Mutating an antibody Fv against a Leucobacter phosphopantetheinyl transferase

The target is a Leucobacter protein of the 4'-phosphopantetheinyl transferase superfamily, possibly one domain of it. The site is a mostly helical surface with adjoining loops and strands. All structures and outcomes here are computed, so every statement about binding is a prediction, not a measurement.

Target: MADYLLHHVCGAPAGYDHIGRPIHPTGAGASASHDGVWVVAATARYAIGVDVVAIDRASSIPNSAFDALELTRIGKVVTSEAQLLKARIWAAKEAHLKRLGIGLLRHPGTIVSSPSARHIRILDGNDSSCVALQSLDASHILAVTVLDENTGVQLLEYTAPIDARRYLARTRYSAPERT

Starting Fv: VH: EVQLQQSGPELVKPGASVKMSCKASGYTFTDTGMHWVKQKPGQGLEWIGYIDPEYDFIKYNEKFKGKATLTSDKSSSTAYMELSSLTSEDSAVYYCARFSGDGYWGQGTLVTVSA VL: DIVMTQSPATLSVTPGDRVSLSCRASQSISSDLHWYRQKSHESPRLLIKYASTRISGIPSRFSGSGSGSDFTLSINSVEPEDVGVYYCQNVFRIATTFGSGTKLEIK

Predicted starting complex, target first:
């Protein structure tokens, strides 16, 4: 399913690297994810990661995926709000790891999140990502890595003729704000 | 002491909009989300929506999508709700609330929509 | 949506009576249930969080029990100041829902 969407947004069949990460046919960035009815693919002129997470599945995310400060904030809110926070932080960390192409080689509990406005900054040793977050529907969070907080994200929704799945694709780079 | 101080009562005409405020004090505003709840006279409590001021993340009750708009301002520790295209069905007391910790509610903002 | 069903709708009592208020959820919500009392012309006041944890400053005559889908608020010896409407609330989901309320009145 993600292969189909990657083909559409890349304009040609996507390749894959040695760990299964999508490669844009022109050498630009590509990433894909799915959860539930959502299948998402993203492309950019730079390395990109995308993740989609069902909020109700956040209870299955182990506490070891979060650092001490994140766990403290999660512990200050009611159960339902904790699930939302876990889903957002987890999706951002996954998008970051996908951008780097190092998935299972880095433990998410050692990665630090720093929230701002509609974004989360992910700090991971000498690596960092700016991750844009938004709600796709009542139950899913989309995370996509961007260059900075001023980078726009363009969503293009496709409906496949043979199923009712909702497809989202593509980030668009915007020039940094000059103020 | 935790307080949620809401803006004063509003008397408005059908078709107008109203924007109300909820100023938080006595806790770190971004530590927990803010909920909004409607109560028509003599009736129960109906959840409108939620805003997480840290991430500016918003979730609405489907019944209130297009009716209510939630925003917040971290620098003033204030949450806002705007109600649009008002009708007599919108006449109610509107509460802001946090459900975390020992639970806190604002005093309510009475909105009266009168022709 | 998780439906919260409260019973009875109205409870008329004499001061000193022991009373129990019922709240049933349409699906299991673990212990993610809050109880409120709302007096006339006031905002709701939290009495019990997470089914059984009494809020600081709430008299010991109030207690909560239950888990899963069936919950009870008990008042061991009703006092005149306990008059009001009692609501249960599902905090299992961020799209929270309230019961229709139980009105407690003094004969």
């Amino acid at each position: 399913m993600a292969d189909y969407l990657l083909h559409h947004v890349c304009g040609a069949p996507a390749g894959y690297d040695h760990i299964g990460r999508p490669i844009h046919p022109t050498g630009a960035g590509a990433s894909a994810s799915h959860d539930g009815v959502w299948v998402v693919a993203a492309t950019a002129r730079y390395a990109i990661g995308v993740d989609v997470v069902a909020i109700d599945r956040a209870s299955s995310i182990p506490n070891s995926a979060f650092d001490a400060l994140e766990l403290t904030r999660i512990g200050k809110v009611v159960t339902s709000e904790a699930q939302l926070l876990k889903a957002r932080i987890w999706a951002a960390k996954e998008a970051h790891l996908k951008r780097l192409g190092i998935g299972l080689l880095r433990h998410p509990g050692t990665i630090v999140s720093s929230p701002s406005a509609r974004h989360i900054r992910i700090l991971d040793g000498n690596d960092s990502s700016c991750v844009a977050l938004q709600s796709l529907d009542a139950s899913h969070i989309l995370a996509v890595t961007v260059l900075d907080e001023n980078t726009g994200v363009q969503l293009l929704e496709y409906t496949a003729p043979i199923d009712a799945r909702r497809y989202l694709a593509r980030t668009r780079y915007s020039a940094p704000e000059r103020t | 002491e935790v307080q949620l101080q809401q803006s004063g009562p509003e008397l408005v005409k059908p078709g107008a909009s109203v924007k109300m405020s909820c100023k938080a004090s006595g806790y770190t505003f971004t530590d927990t989300g803010m909920h909004w709840v409607k109560q028509k006279p003599g009736q129960g409590l109906e959840w409108i929506g939620y805003i997480d001021p840290e991430y500016d993340f918003i979730k609405y009750n489907e019944k209130f999508k297009g009716k209510a708009t939630l925003t917040s301002d971290k620098s003033s520790s204030t949450a806002y709700m705007e109600l649009s295209s008002l009708t007599s069905e919108d006449s109610a007391v509107y509460y802001c609330a946090r459900f975390s910790g020992d639970g806190y509610w604002g005093q309510g903002t009475l909105v009266t929509v009168s022709a | 949506d998780i439906v919260m069903t409260q019973s009875p709708a109205t409870l008329s009592v004499t001061p000193g009576d022991r009373v129990s208020l019922s709240c049933r959820a349409s699906q299991s919500i673990s212990s993610d249930l809050h109880w409120y009392r709302q007096k006339s012309h006031e905002s709701p006041r939290l009495l019990i969080k997470y089914a059984s944890t009494r809020i600081s400053g709430i008299p010991s005559r109030f207690s909560g029990s239950g888990s899963g889908s069936d919950f009870t608020l008990s008042i061991n010896s009703v006092e005149p100041e306990d008059v009001g409407v009692y609501y249960c609330q599902n905090v299992f989901r961020i799209a929270t829902t309230f019961g229709s309320g139980t009105k407690l009145e003094i004969k």

Antibody residues are labelled VH or VL and numbered sequentially along each chain; unlabelled residues are the target's. Each mutant is built on the baseline, the best design so far.

VH D31R changes a CDR-H1 aspartate that forms a salt bridge with K76. If it goes ahead, the baseline is predicted to remain the better binder. No reliable pose emerges, plausibly because a favorable charge pair gives way to two positive charges.

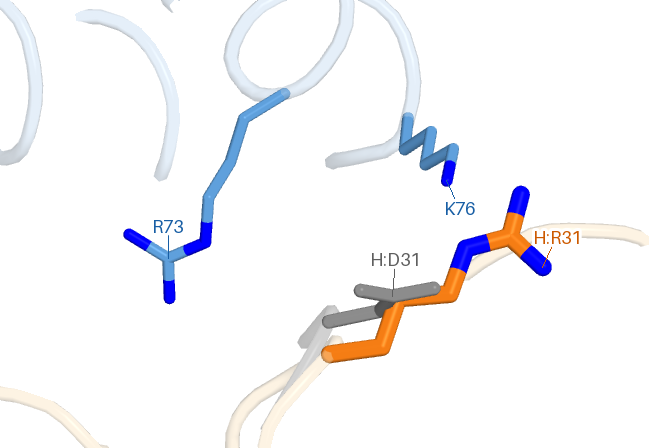
VH D31R overlaid on the baseline pose near R73 and K76, with the old side chain gray, the new one orange and target residues blue. Throughout, dashed lines are the polar contacts of just the one model drawn; the discussion ignores those that don't recur across predictions.

VL F92R replaces a CDR-L3 phenylalanine that only grazes S80 and Q83. It would seem to leave predicted affinity much higher. The arginine lies loosely near D56, S59, T79, S80 and Q83, a polar patch that may suit it better than a ring, though such light contacts hardly explain the size of the gain. This becomes the baseline.

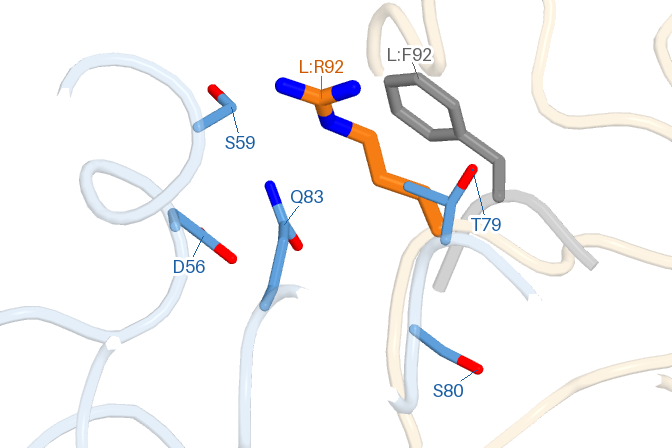
VL F92R with D56, S59, T79, S80 and Q83.

VH D31V removes the aspartate that pairs with K76 and hydrogen bonds to R73 through its backbone. If tested, it should come out far behind the baseline. The model finds no convincing pose. Valine is neutral, so losing the acid may be harmful at this stage even without repulsion.

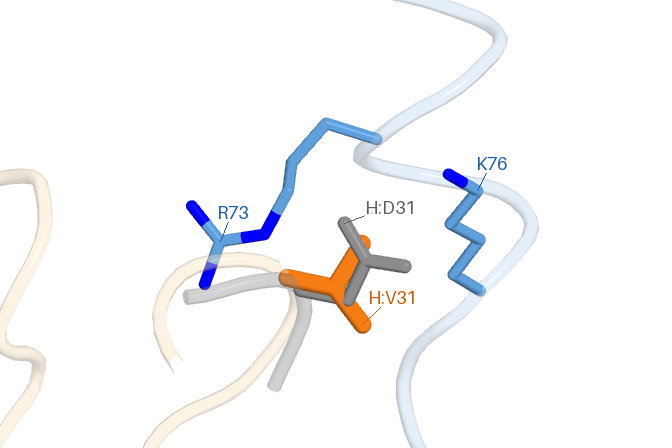
VH D31V overlaid on the baseline pose near R73 and K76.

VH Y50R comes paired with VH S100G. The tyrosine rests against E81 and L84, while the CDR-H3 serine touches V77 and hydrogen bonds to the V78 backbone. Predicted binding deteriorates sharply. There is no dependable pose to inspect, and the blame can't be divided.

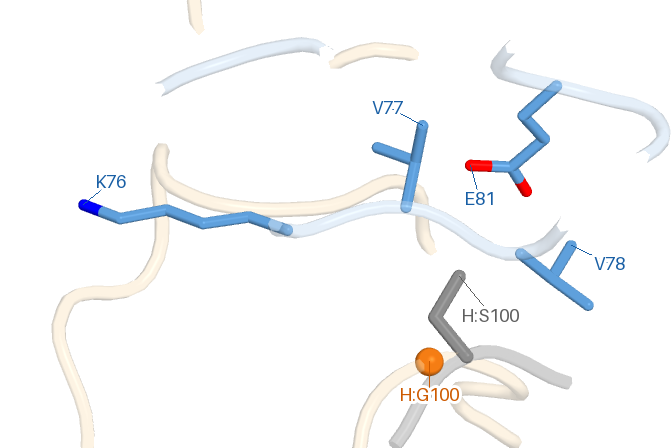
VH S100G with K76, V77, V78 and E81.

VH G101E and VL I94T change a glycine that skims K76 and an isoleucine lying against S80, E81 and L84. With both, the baseline is predicted to be outperformed. The glutamate finds no stable partner and the threonine only brushes S80 and L84, while VH H35, VH K59 and VH F99 gain packing on E81, L84 and V78 respectively. The interface may simply settle better, but neither mutation can claim the credit. Both are carried forward.

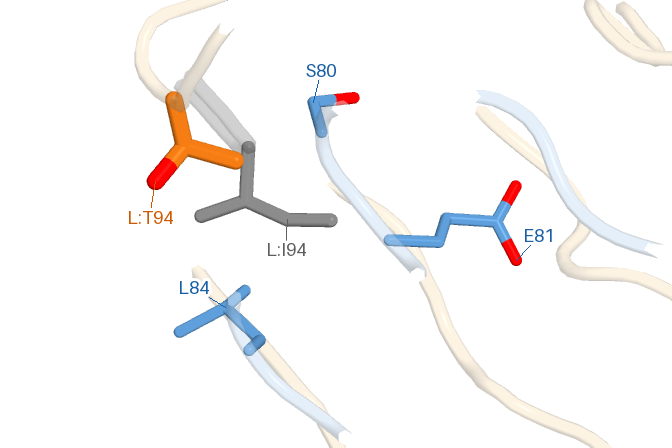
VL I94T with S80, E81 and L84.

VH F57H alters a CDR-H2 ring that now leans on R88. It would seem to lower predicted affinity. Histidine keeps that contact, while VH S100 loses packing on V78. A smaller, more polar ring perhaps fits this partly hydrophobic area less well.

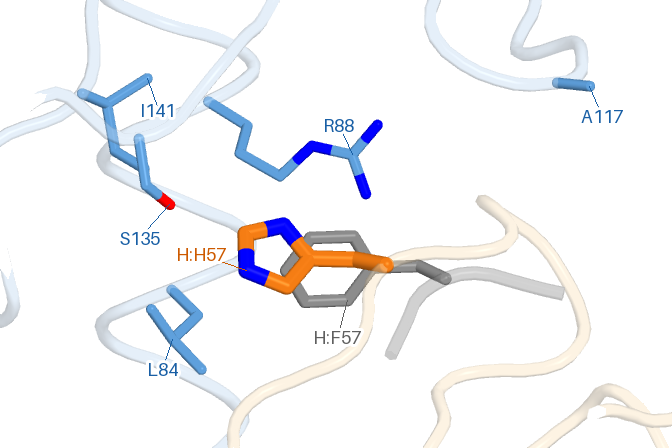
VH F57H with L84, R88, A117, S135 and I141.

VL D32H replaces a CDR-L1 aspartate that touches and hydrogen bonds to T79. This mutant should come out behind the baseline. Histidine preserves both interactions and a few others appear elsewhere, so the contacts don't explain the drop.

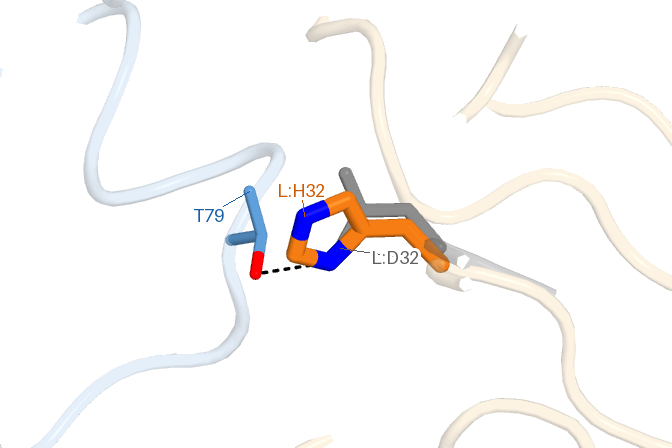
VL D32H with T79.

VH D52W exchanges the CDR-H2 aspartate that forms a salt bridge with R73. Predicted binding improves. Tryptophan spreads across V77, E81, L84 and L85, and VH Y55 and VH F57 gain packing too. Covering this largely nonpolar patch apparently outweighs losing both that salt bridge and the one between VH D31 and K76. This is the new baseline.

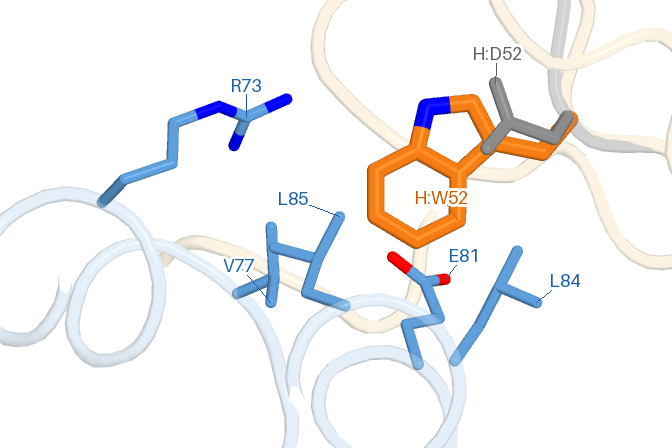
VH D52W, with the old binder overlaid on the new pose, near R73, V77, E81, L84 and L85.

VH F57I and VL D32N change the ring now nestled among I55, L84, S135 and A138, and the aspartate bonded to T79. If they go ahead, the baseline is predicted to be the far better binder. Asparagine retains the T79 contacts, but isoleucine only grazes L84 and R88, and VH H35 loses its bond to E81. Lost ring packing is a plausible cause, although the missing charge could also contribute.

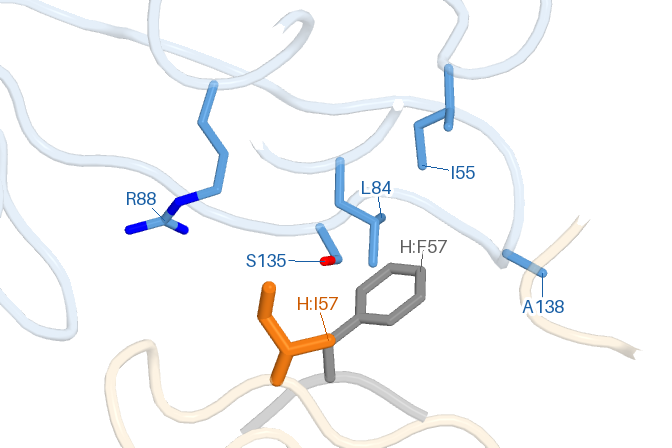
VH F57I with I55, L84, R88, S135 and A138.

VH D31N and VH Y50R replace an aspartate that now merely brushes V77 and a tyrosine resting on E81. Together they appear to leave predicted affinity much lower. The asparagine's backbone bonds to R73, the arginine makes no salt bridge with E81, and VH K59 lets go of A138. Both mutants containing VH Y50R fare badly, which casts suspicion on it without isolating it.

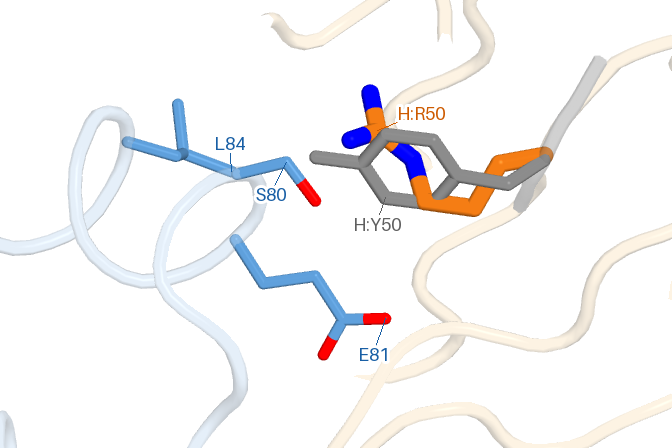
VH Y50R with S80, E81 and L84.

VH Y50F and VL Y50M change two tyrosines, the first against E81 and the second, in CDR-L2, hydrogen bonded to the side chain and backbone of T79. The pair should come out level with the baseline, which stays. Phenylalanine just reaches E81, and methionine lightly touches V78 and T79. Neither hydroxyl looks essential.

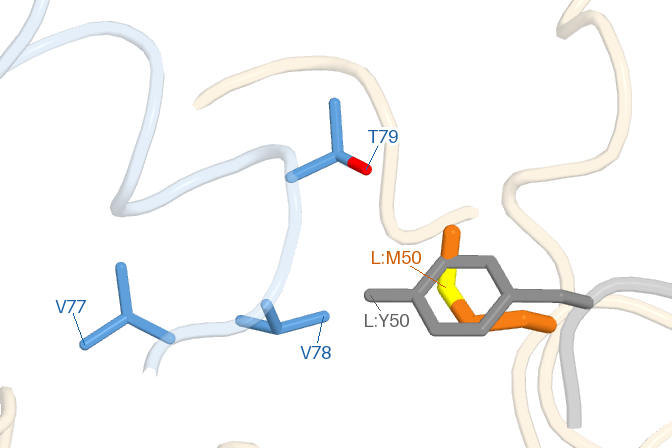
VL Y50M with V77, V78 and T79.

VL Y50W alone replaces that same tyrosine bonded to T79. Predicted binding probably persists unchanged, and the mutation isn't kept. Tryptophan lies against V78 and T79, so packing may compensate for the lost hydrogen bonds.

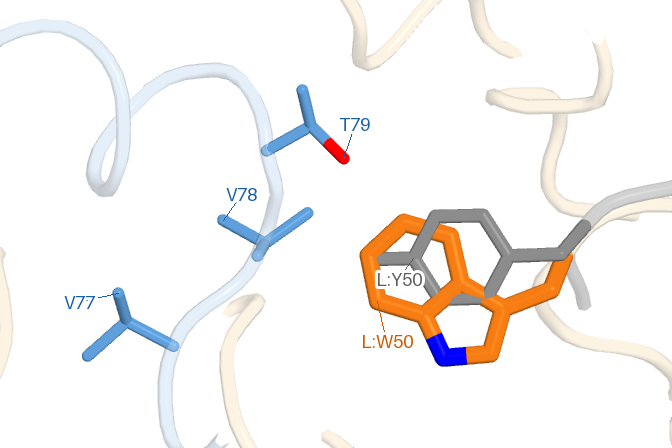
VL Y50W with V77, V78 and T79.

VH Y55F takes the hydroxyl off a CDR-H2 ring sitting on L84, L85 and R88. The baseline is expected to be matched, so it stays. All that packing survives, suggesting the ring does the work. VH E54 gains a salt bridge with R73, to no evident net benefit.

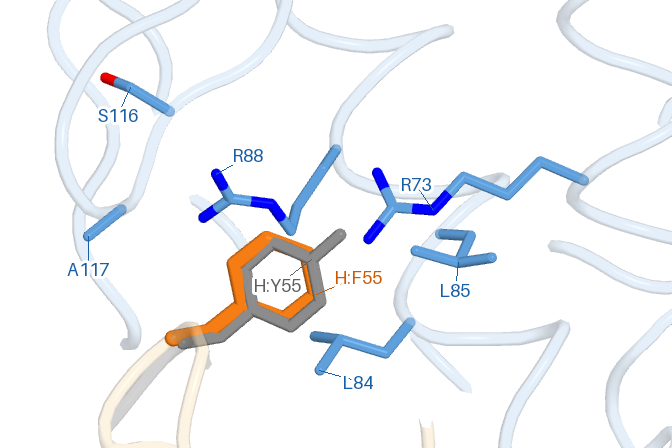
VH Y55F with R73, L84, L85, R88, S116 and A117.

VH S100N and VL Y50F change the serine, now touching V77 and bonded to E81 and the V78 backbone, and the tyrosine bonded to T79. They would seem to leave predicted affinity far lower. Both new residues barely reach V78, and the VH H35 bond to E81 disappears. Since VL Y50 tolerates other replacements, I suspect asparagine is too large for the serine's spot, but it isn't tested alone.

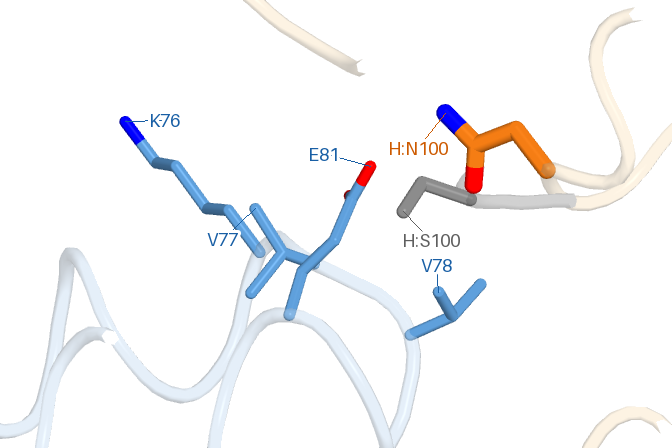
VH S100N with K76, V77, V78 and E81.

VL S31G trims a CDR-L1 serine with no lasting target contact. It should come out even with the baseline, which is retained. Glycine makes no stable contact either, as expected for a position outside the interface.

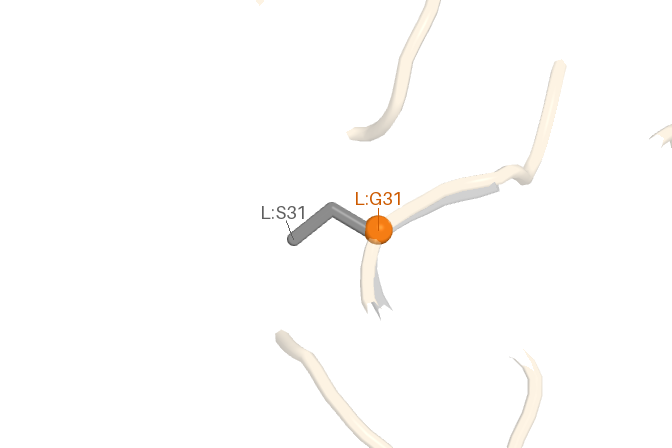
VL S31G, with no target residue close enough to draw.

VH F57Y adds a hydroxyl to the ring among I55, L84, S135 and A138. Predicted binding stays about the same, and the baseline stands. Tyrosine keeps the packing and bonds to the A138 backbone, but VH K59 loses its own bond there, probably an even trade.

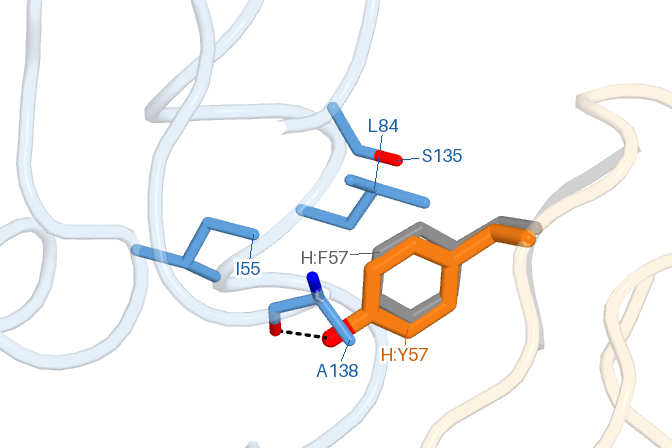
VH F57Y with I55, L84, S135 and A138.

The best design overall carries VL F92R, VH G101E, VL I94T and VH D52W. It has a confidently modelled interface and is predicted to bind far better than the starting Fv.

Final Fv: VH: EVQLQQSGPELVKPGASVKMSCKASGYTFTDTGMHWVKQKPGQGLEWIGYIWPEYDFIKYNEKFKGKATLTSDKSSSTAYMELSSLTSEDSAVYYCARFSEDGYWGQGTLVTVSA VL: DIVMTQSPATLSVTPGDRVSLSCRASQSISSDLHWYRQKSHESPRLLIKYASTRISGIPSRFSGSGSGSDFTLSINSVEPEDVGVYYCQNVRRTATTFGSGTKLEIK

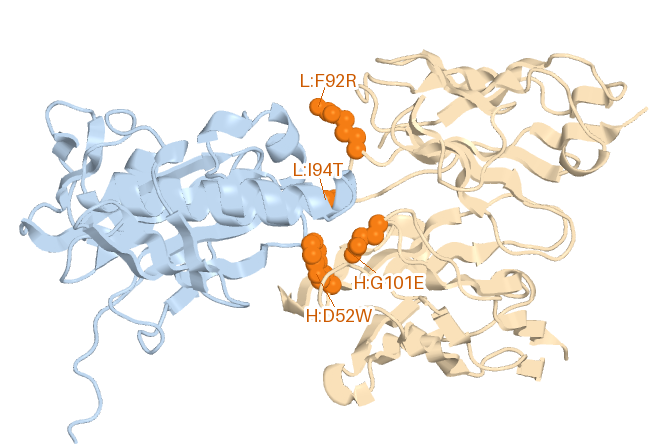
The final complex, with the target pale blue, the Fv pale orange and the mutated side chains as orange spheres.

For this target, the predictions favor aromatic cover from CDR-H2 over the patch around L84 and L85: tryptophan at VH 52, and phenylalanine or tyrosine at VH 55 and VH 57. They also favor polar partners nearby. In the final model, VH H35, VH S100 and the VH G33 backbone bond to E81, VH D56 pairs with R118, and VL D32 bonds to T79. In CDR-L3, VL R92 bonds to S59 and Q83, and VL T94 to D56. VL 50 accepts several bulky side chains, and VL 31 tolerates glycine.

The predictions argue against histidine at VH 57 or VL 32, and against arginine or valine at VH 31, at least while its aspartate pairs with K76. On weaker evidence from double mutants, they also discourage arginine at VH 50, isoleucine at VH 57 and replacing the small serine at VH 100.